Interviewer: What is the target, and where does the binder sit?

Designer: It is Cas6/Cse3/CasE, a type I-E CRISPR-associated protein from Pseudonocardiaceae. The binder, a nanobody, is modelled against a helix, the long loop after it and nearby strands. Every structure and binding outcome here is computed rather than measured.

Interviewer: The target sequence is: MYLSRLVLNPQAPSVKRGIANVHDMHRTLMSAYPDQPELSAYRQAHGVLWRIDPARTAITQLVQSTTRPDWSRLPEGHVARAPETQSMRQVLDALTPGRRFAFRLLANPTEFSRTAAESPKRLPHRTTEAQVTWLIRQAERYGFVIPSAADGRPDLATTEIPQITGRKKGSRITVYAVRYDGHLVVTDPAALSGALTSGIGRAKAYGCGLLSLASPRAR

The starting nanobody is: EVQLLESGGGLVQPGGSLRLSCAASGRISGIVLMAWFRQAPGKERELVSEITRRGYTYYADSVKGRFTISRDNSKNTLYLQMNSLKPEDTAVYYCNALERRDGRLYLYWGQGTLVTVSS

This is the structural model for those sequences.
């Protein structure tokens, strides 16, 4: 398993296209992996998860994959400097019960809506409480817990981001995404390792589902 | 909906032991996390230990190796075994539960039980 960090060049046409159309960003990233044309499972075959973390001075993209990427296949000028790629073996080996990490997740939290007169629909969670509750449910499933803050509420913050948008062959892509920042404690290392590999939630092709871990913050 | 009743606090010498209990009653099926917090005079409340529905535990660094959290599901009772007690452990200890129900989160606090560690 590999984790890459790309610093995107915002002046590159390929970066501008990918920001304007998330499907183009997806296609550009997949070019770094061996060709498997027309496969609906192409992203899954290489285990690709990614997230864009914009900041005042840089646009950083994290890309996780089971296949080693070839970043030389990216369009000329796409990155501002040479990508960094590391094995995730040390992170995976550090997953032991009781171990605490800081985390970030960009996810598409949804639920099925049932009405008396209609078929179920999948709807995004739009309130902070529903978004937090969705993640608590994922944590129970995927072998981690979000520890309590001093007030007894989960030690996490939610940030709504602008909708992720794009088009694929005329079909509109719209993803309602929430960024989670907080701390987690490992409860089931095997389940958490699976969640890191497969991602959490929907819209994984479009920059959601990558759970990233870091050393815990003091306070 | 959920009521938490702590017991087992008291006065103990340094190096001594106490066992705190927290009996939970009411609608307890949605509780996903139970915890012990403490608040010393003039200090902010802090998390001491917590236990998940599946039995996984967390301990603050200051109590690791000395305190043990456990739960008896048949009695709906949370325990904190406190060994090798120090004057710094003097505080009011609170039981806490987090319930997930109908897409919402609910917090419940006990009244607290005083632990005093002094010679």
């Amino acid at each position: 398993m590999y984790l890459s960090r790309l610093v995107l060049n915002p002046q590159a046409p390929s970066v501008k296209r990918g920001i304007a159309n998330v499907h183009d960003m997806h296609r550009t990233l997949m070019s770094a992996y061996p060709d498997q044309p027309e496969l609906s499972a192409y992203r899954q075959a290489h285990g690709v998860l990614w997230r864009i973390d914009p900041a005042r001075t840089a646009i950083t993209q994290l890309v996780q994959s089971t296949t080693r990427p070839d970043w030389s296949r990216l369009p000329e000028g796409h990155v501002a400097r040479a990508p960094e790629t590391q094995s995730m073996r040390q992170v995976l080996d550090a997953l032991t019960p009781g171990r605490r990490f800081a985390f970030r997740l960009l996810a598409n939290p949804t639920e099925f809506s049932r009405t008396a007169a209609e078929s179920p629909k999948r709807l995004p969670h739009r309130t902070t409480e529903a978004q937090v509750t969705w993640l608590i449910r994922q944590a129970e499933r995927y072998g981690f817990v979000i520890p309590s803050a001093a007030d007894g509420r989960p030690d996490l913050a939610t940030t709504e981001i602008p909708q992720i948008t794009g088009r694929k062959k005329g079909s509109r892509i719209t993803v309602y995404a929430v960024r989670y920042d907080g701390h987690l404690v490992v409860t089931d290392p095997a389940a958490l390792s699976g969640a890191l590999t497969s991602g959490i939630g929907r819209a994984k092709a479009y920059g959601c589902g990558l759970l990233s871990l870091a050393s815990p913050r003091a306070r | 909906e959920v009521q938490l009743l702590e017991s087992g606090g008291g006065l103990v010498q340094p190096g001594g032991s106490l066992r705190l209990s927290c009996a939970a009653s009411g609608r307890i099926s949605g509780i996903v996390l139970m915890a012990w917090f403490r608040q010393a005079p003039g200090k902010e409340r802090e998390l001491v230990s917590e236990i998940t529905r599946r039995g996984y535990t967390y301990y603050a660094d200051s109590v690791k190796g000395r305190f043990t959290i456990s739960r008896d599901n048949s009695k709906n009772t949370l325990y904190l075994q406190m060994n090798s007690l120090k004057p710094e452990d003097t505080a009011v200890y609170y039981c806490n539960a987090l319930e997930r129900r109908d897409g919402r989160l609910y917090l419940y606090w006990g009244q607290g039980t005083l632990v005093t560690v002094s010679s």

Numbering runs sequentially along each chain. How would you rate V32→L as a change to binding?

Designer: Beneficial, the prediction says. In CDR1, valine rests against target E140. With leucine the pose shifts and the side chain meets target T133 and I136, while binder L33 also moves onto I136. The longer side chain probably covers this helix face better. This variant becomes the working design.

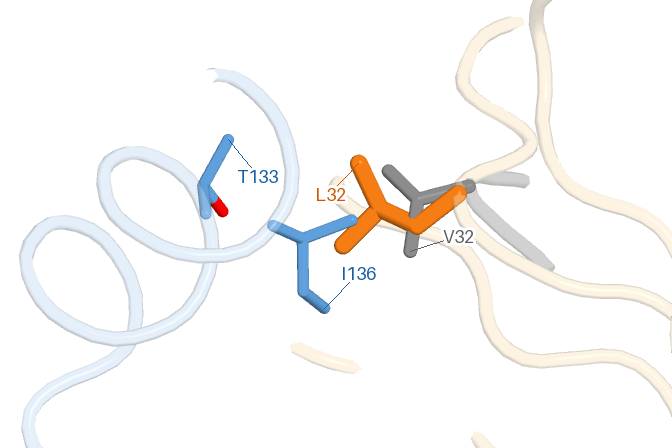
V32→L beside target T133 and I136, with the old binder laid onto the new pose, the old side chain gray, the new orange and target residues blue. Each close-up shows one of several predicted models, with close polar atoms joined by dashes; the description keeps to bonds found in a majority of the models.

Interviewer: Is R100→Y a gain-of-affinity substitution?

Designer: Yes, predicted affinity improves greatly. This CDR3 arginine lies against target E129 and A130 and hydrogen-bonds to T133. Tyrosine gives up that bond but lies across all three, and binder R53 is no longer close to the like charge of target R137. A broad, uncharged ring seems to suit the helix surface. The working design now carries L32 and Y100.

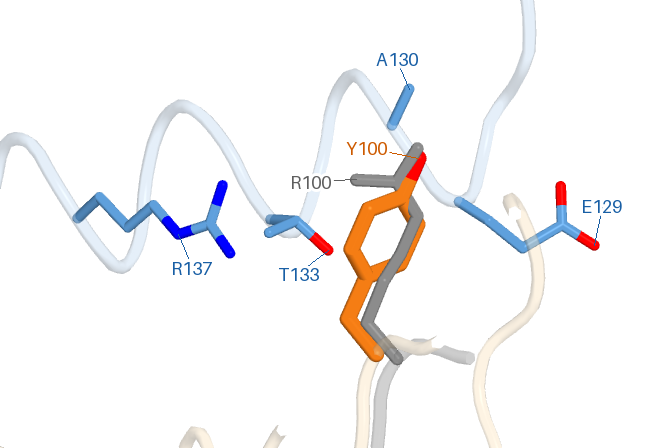
R100→Y with target E129, A130, T133 and R137.

Interviewer: Does L32→P + Y58→L + R104→Y + L107→F hold onto the target as well as before?

Designer: No, it is predicted to hold far less well. Previously binder L32 met the helix, Y58 met target V185, L107 met G152 and R104 grazed E129. The variant has no reliable placement, so there are no new contacts to read. Proline may distort CDR1, but no single substitution can be blamed.

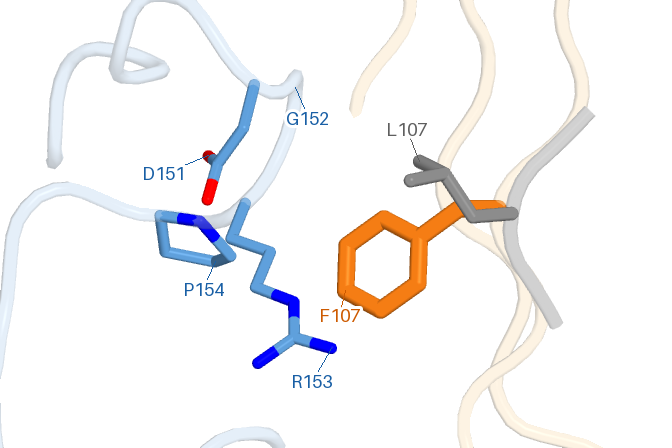
L107→F with target D151, G152, R153 and P154.

Interviewer: Would leaving R54→H + Y58→H + Y100→F + G103→L off the panel mean missing a better binder?

Designer: No, expected binding declines sharply. The pose shifts: binder position 54 moves from target E140 to T187, and 58 from V185 to the target's R100. Binder F100 slides along the helix to T133, I136 and E140, while position 103 still only brushes the target. Binder L32 loses both its helix contacts. That rearrangement may explain the decline, but the four effects can't be separated.

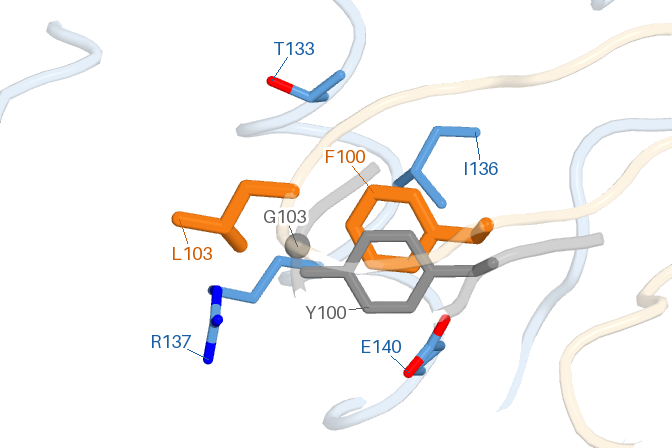
Y100→F + G103→L with target T133, I136, R137 and E140, the old binder laid onto the new pose.

Interviewer: Does Y58→N weaken or strengthen binding?

Designer: Neither; predicted binding is steady. Asparagine keeps this CDR2 position against target V185, so the ring appears dispensable, although binder L33 and L47 lose contacts. The working design stays as it is.

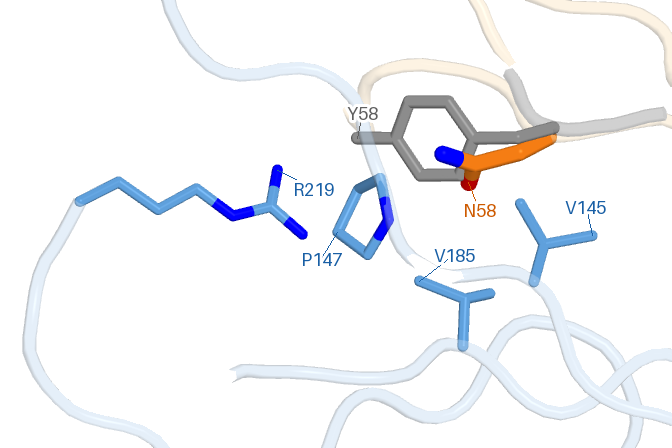
Y58→N with target V145, P147, V185 and R219.

Interviewer: Would I be glad or sorry to have ordered Y56→G?

Designer: Neither, as computed binding is about the same. The CDR2 tyrosine leans on target E140 and T187, whereas glycine only skims V145 and T187. Binder T52 and R54 also lose hydrogen bonds to E140, which suggests these contacts add little overall. The working design is unchanged.

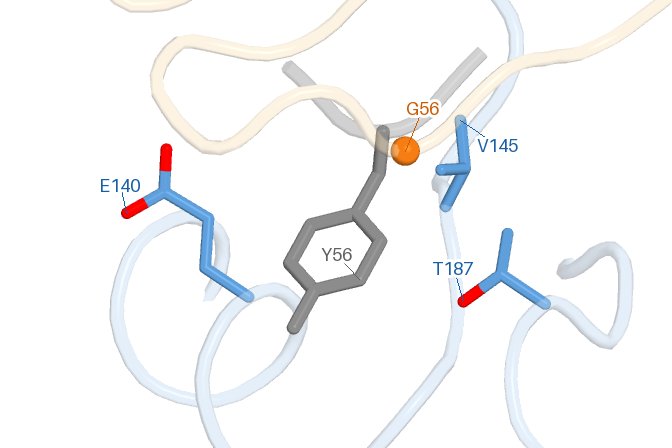
Y56→G with target E140, V145 and T187.

Interviewer: How do you rate E50→Y?

Designer: Very harmful, by prediction. This CDR2 glutamate sits against target P147 and hydrogen-bonds to both the backbone and side chain of S148. With tyrosine, no dependable pose emerges. A bulky ring probably can't replace a carboxylate that accepts both bonds, so E50 stays.

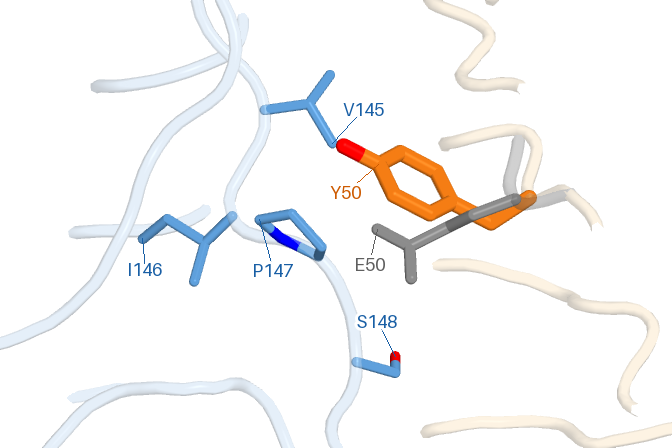
E50→Y laid onto the earlier design's pose, with target V145, I146, P147 and S148.

Interviewer: Does Y100→S bring a gain in affinity?

Designer: No, it reduces predicted affinity. Serine touches and hydrogen-bonds to target T133 but doesn't reach E129 or A130 as tyrosine does. Binder L105 gains a backbone hydrogen bond to E129, while other contacts go, including binder L33 on target I136. The new bonds apparently don't repay the lost coverage.

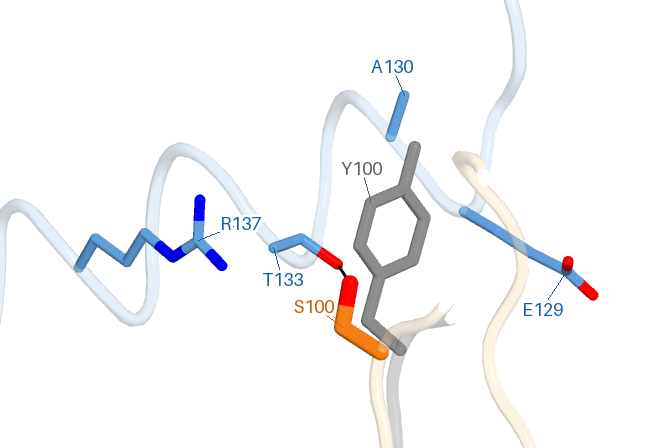
Y100→S with target E129, A130, T133 and R137.

Interviewer: Does I28→T + Y56→N + R104→K + L107→A hold on as well as the working design?

Designer: Yes, about as well in the prediction. Binder position 28 makes no lasting contact either way, and 104 still only grazes target E129. N56 trades the ring's packing for a hydrogen bond to the target's E140 backbone. A107 has a fainter touch on target G152, while binder L105 gains a backbone bond to R153 and L32 and L33 come off I136. Gains and losses may cancel, and the variant isn't adopted.

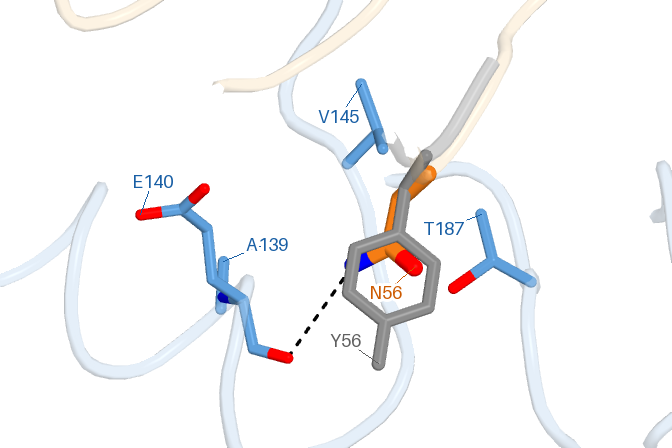
Y56→N with target A139, E140, V145 and T187.

Interviewer: Would a panel without E50→F be missing a better binder?

Designer: No, modelled binding falls steeply. Phenylalanine lies against target V145 and P147, but both hydrogen bonds to S148 disappear, along with some helix packing by binder L32 and L33. Taken with the tyrosine result, this suggests that aromatic bulk can't stand in for glutamate's polar grip on the loop.

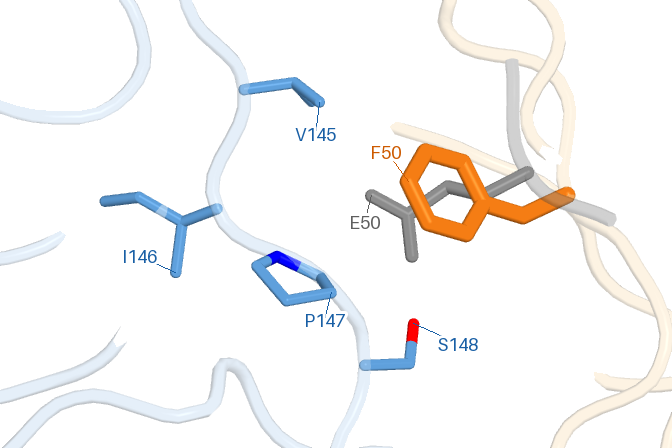
E50→F with target V145, I146, P147 and S148.

Interviewer: Does Y100→N strengthen or weaken binding?

Designer: It weakens predicted binding greatly. Like serine, asparagine touches and hydrogen-bonds to target T133 while leaving E129 and A130. The contacts don't explain why its loss is larger than serine's.

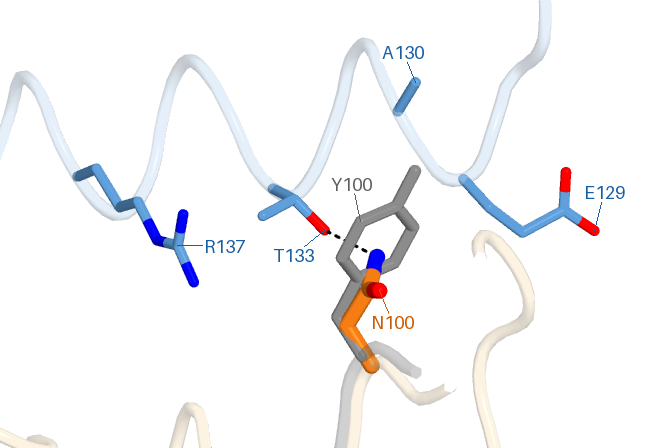
Y100→N with target E129, A130, T133 and R137.

Interviewer: How would I feel about ordering Y100→K?

Designer: You'd probably regret it; expected binding gets much worse. Tyrosine's seat on target E129, A130 and T133 gives way to a complex too uncertain to interpret. Lysine is flexible and positive like the original arginine, and may be similarly ill-suited to a spot near target R137.

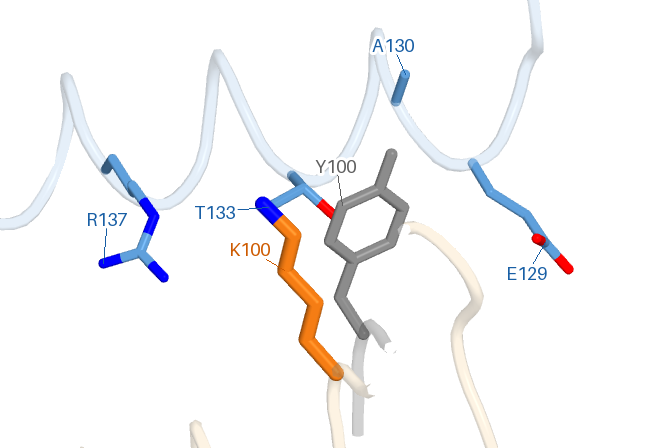
Y100→K with target E129, A130, T133 and R137.

Interviewer: What is your rating of Y100→M?

Designer: It is predicted to be very harmful. Methionine lies on target T133 and R137, leaving E129 and A130, and binder L32 and L33 lose some helix contact. Hydrophobicity alone seems insufficient, and the ring's flat shape may matter. The working design keeps Y100.

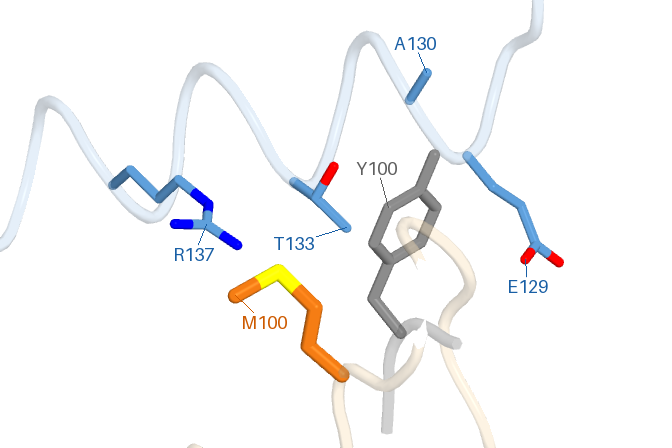
Y100→M with target E129, A130, T133 and R137.

Interviewer: Is L33→R + Y56→G + Y58→N + E99→S a gain-of-affinity combination?

Designer: Yes, predicted affinity improves. In CDR1, L33 rested on target I136, whereas arginine hydrogen-bonds to S148 and the backbone of G152 in the loop. Binder G56 only skims the surface, N58 stays on target V185, and position 99 has no stable contact before or after. Framework K64 gains a hydrogen bond to the backbone of target G98, though binder F37 and L47 lose some loop packing.

The substitutions at 56 and 58 were each neutral alone, so R33's bonds are a plausible cause, but its effect isn't separated from S99 or from the combination. All four enter the working design.

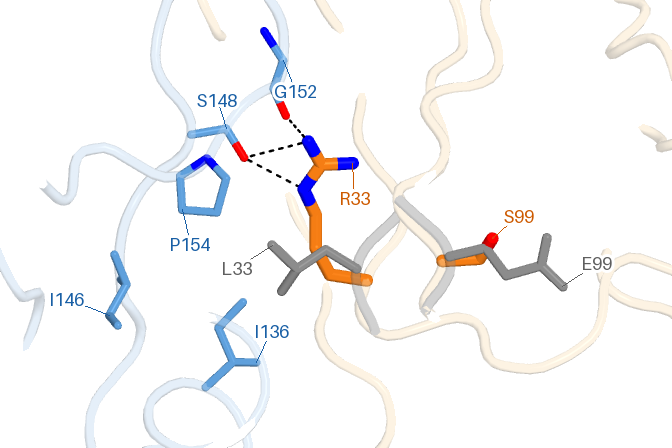
L33→R + E99→S with target I136, I146, S148, G152 and P154.

Interviewer: Does the R104→K variant hold on as well as before?

Designer: Yes, it is modelled to hold about as well. Either side chain at this CDR3 position only brushes target E129, and the positive charge is preserved. R104 stays.

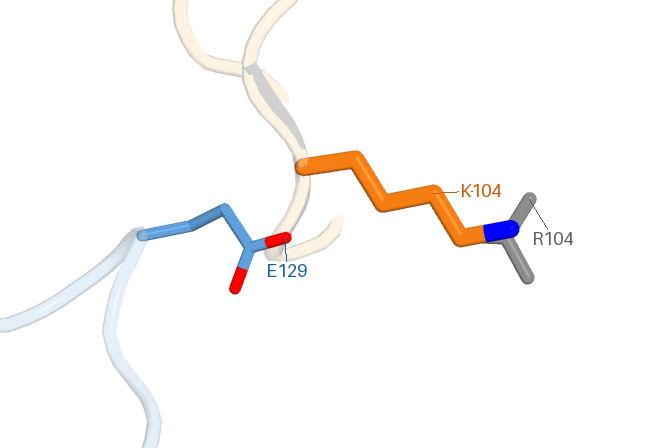
R104→K with target E129.

Interviewer: Which design comes out best overall?

Designer: The one carrying V32→L + L33→R + Y56→G + Y58→N + E99→S + R100→Y. It is predicted to bind far better than the start, with a confidently modelled interface.

Its sequence is: EVQLLESGGGLVQPGGSLRLSCAASGRISGILRMAWFRQAPGKERELVSEITRRGGTNYADSVKGRFTISRDNSKNTLYLQMNSLKPEDTAVYYCNALSYRDGRLYLYWGQGTLVTVSS

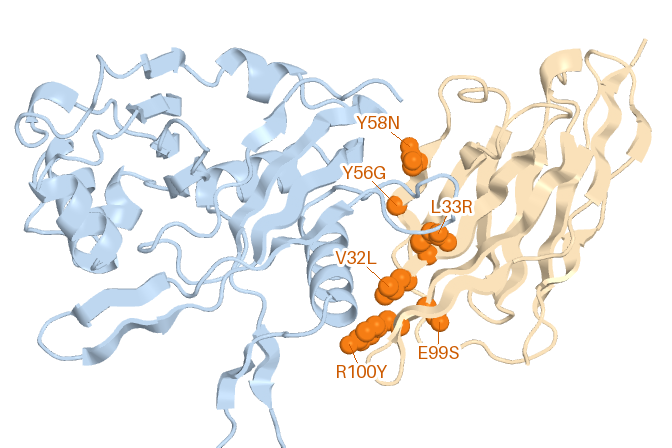
The final complex, target pale blue and binder pale orange, with side chains that differ from the start as orange spheres.

Interviewer: So what does this target want from a binder?

Designer: On the helix, the predictions favor uncharged side chains that cover the surface: leucine at binder position 32 against target T133 and I136, and above all tyrosine at 100 across E129, A130 and T133. On the loop, they favor hydrogen bonds, from glutamate at binder position 50 to target S148 and, less certainly, from arginine at 33 to S148 and G152. Around these, binder R53 and R54 form salt bridges with target E140, and binder F37, L107 and W109 cover the loop near G152.

Binder positions 56 and 58 tolerate smaller residues, and 104 takes either arginine or lysine. The predictions argue against aromatic rings at 50, and against trading the tyrosine at 100 for a small polar, positively charged or flexible hydrophobic side chain.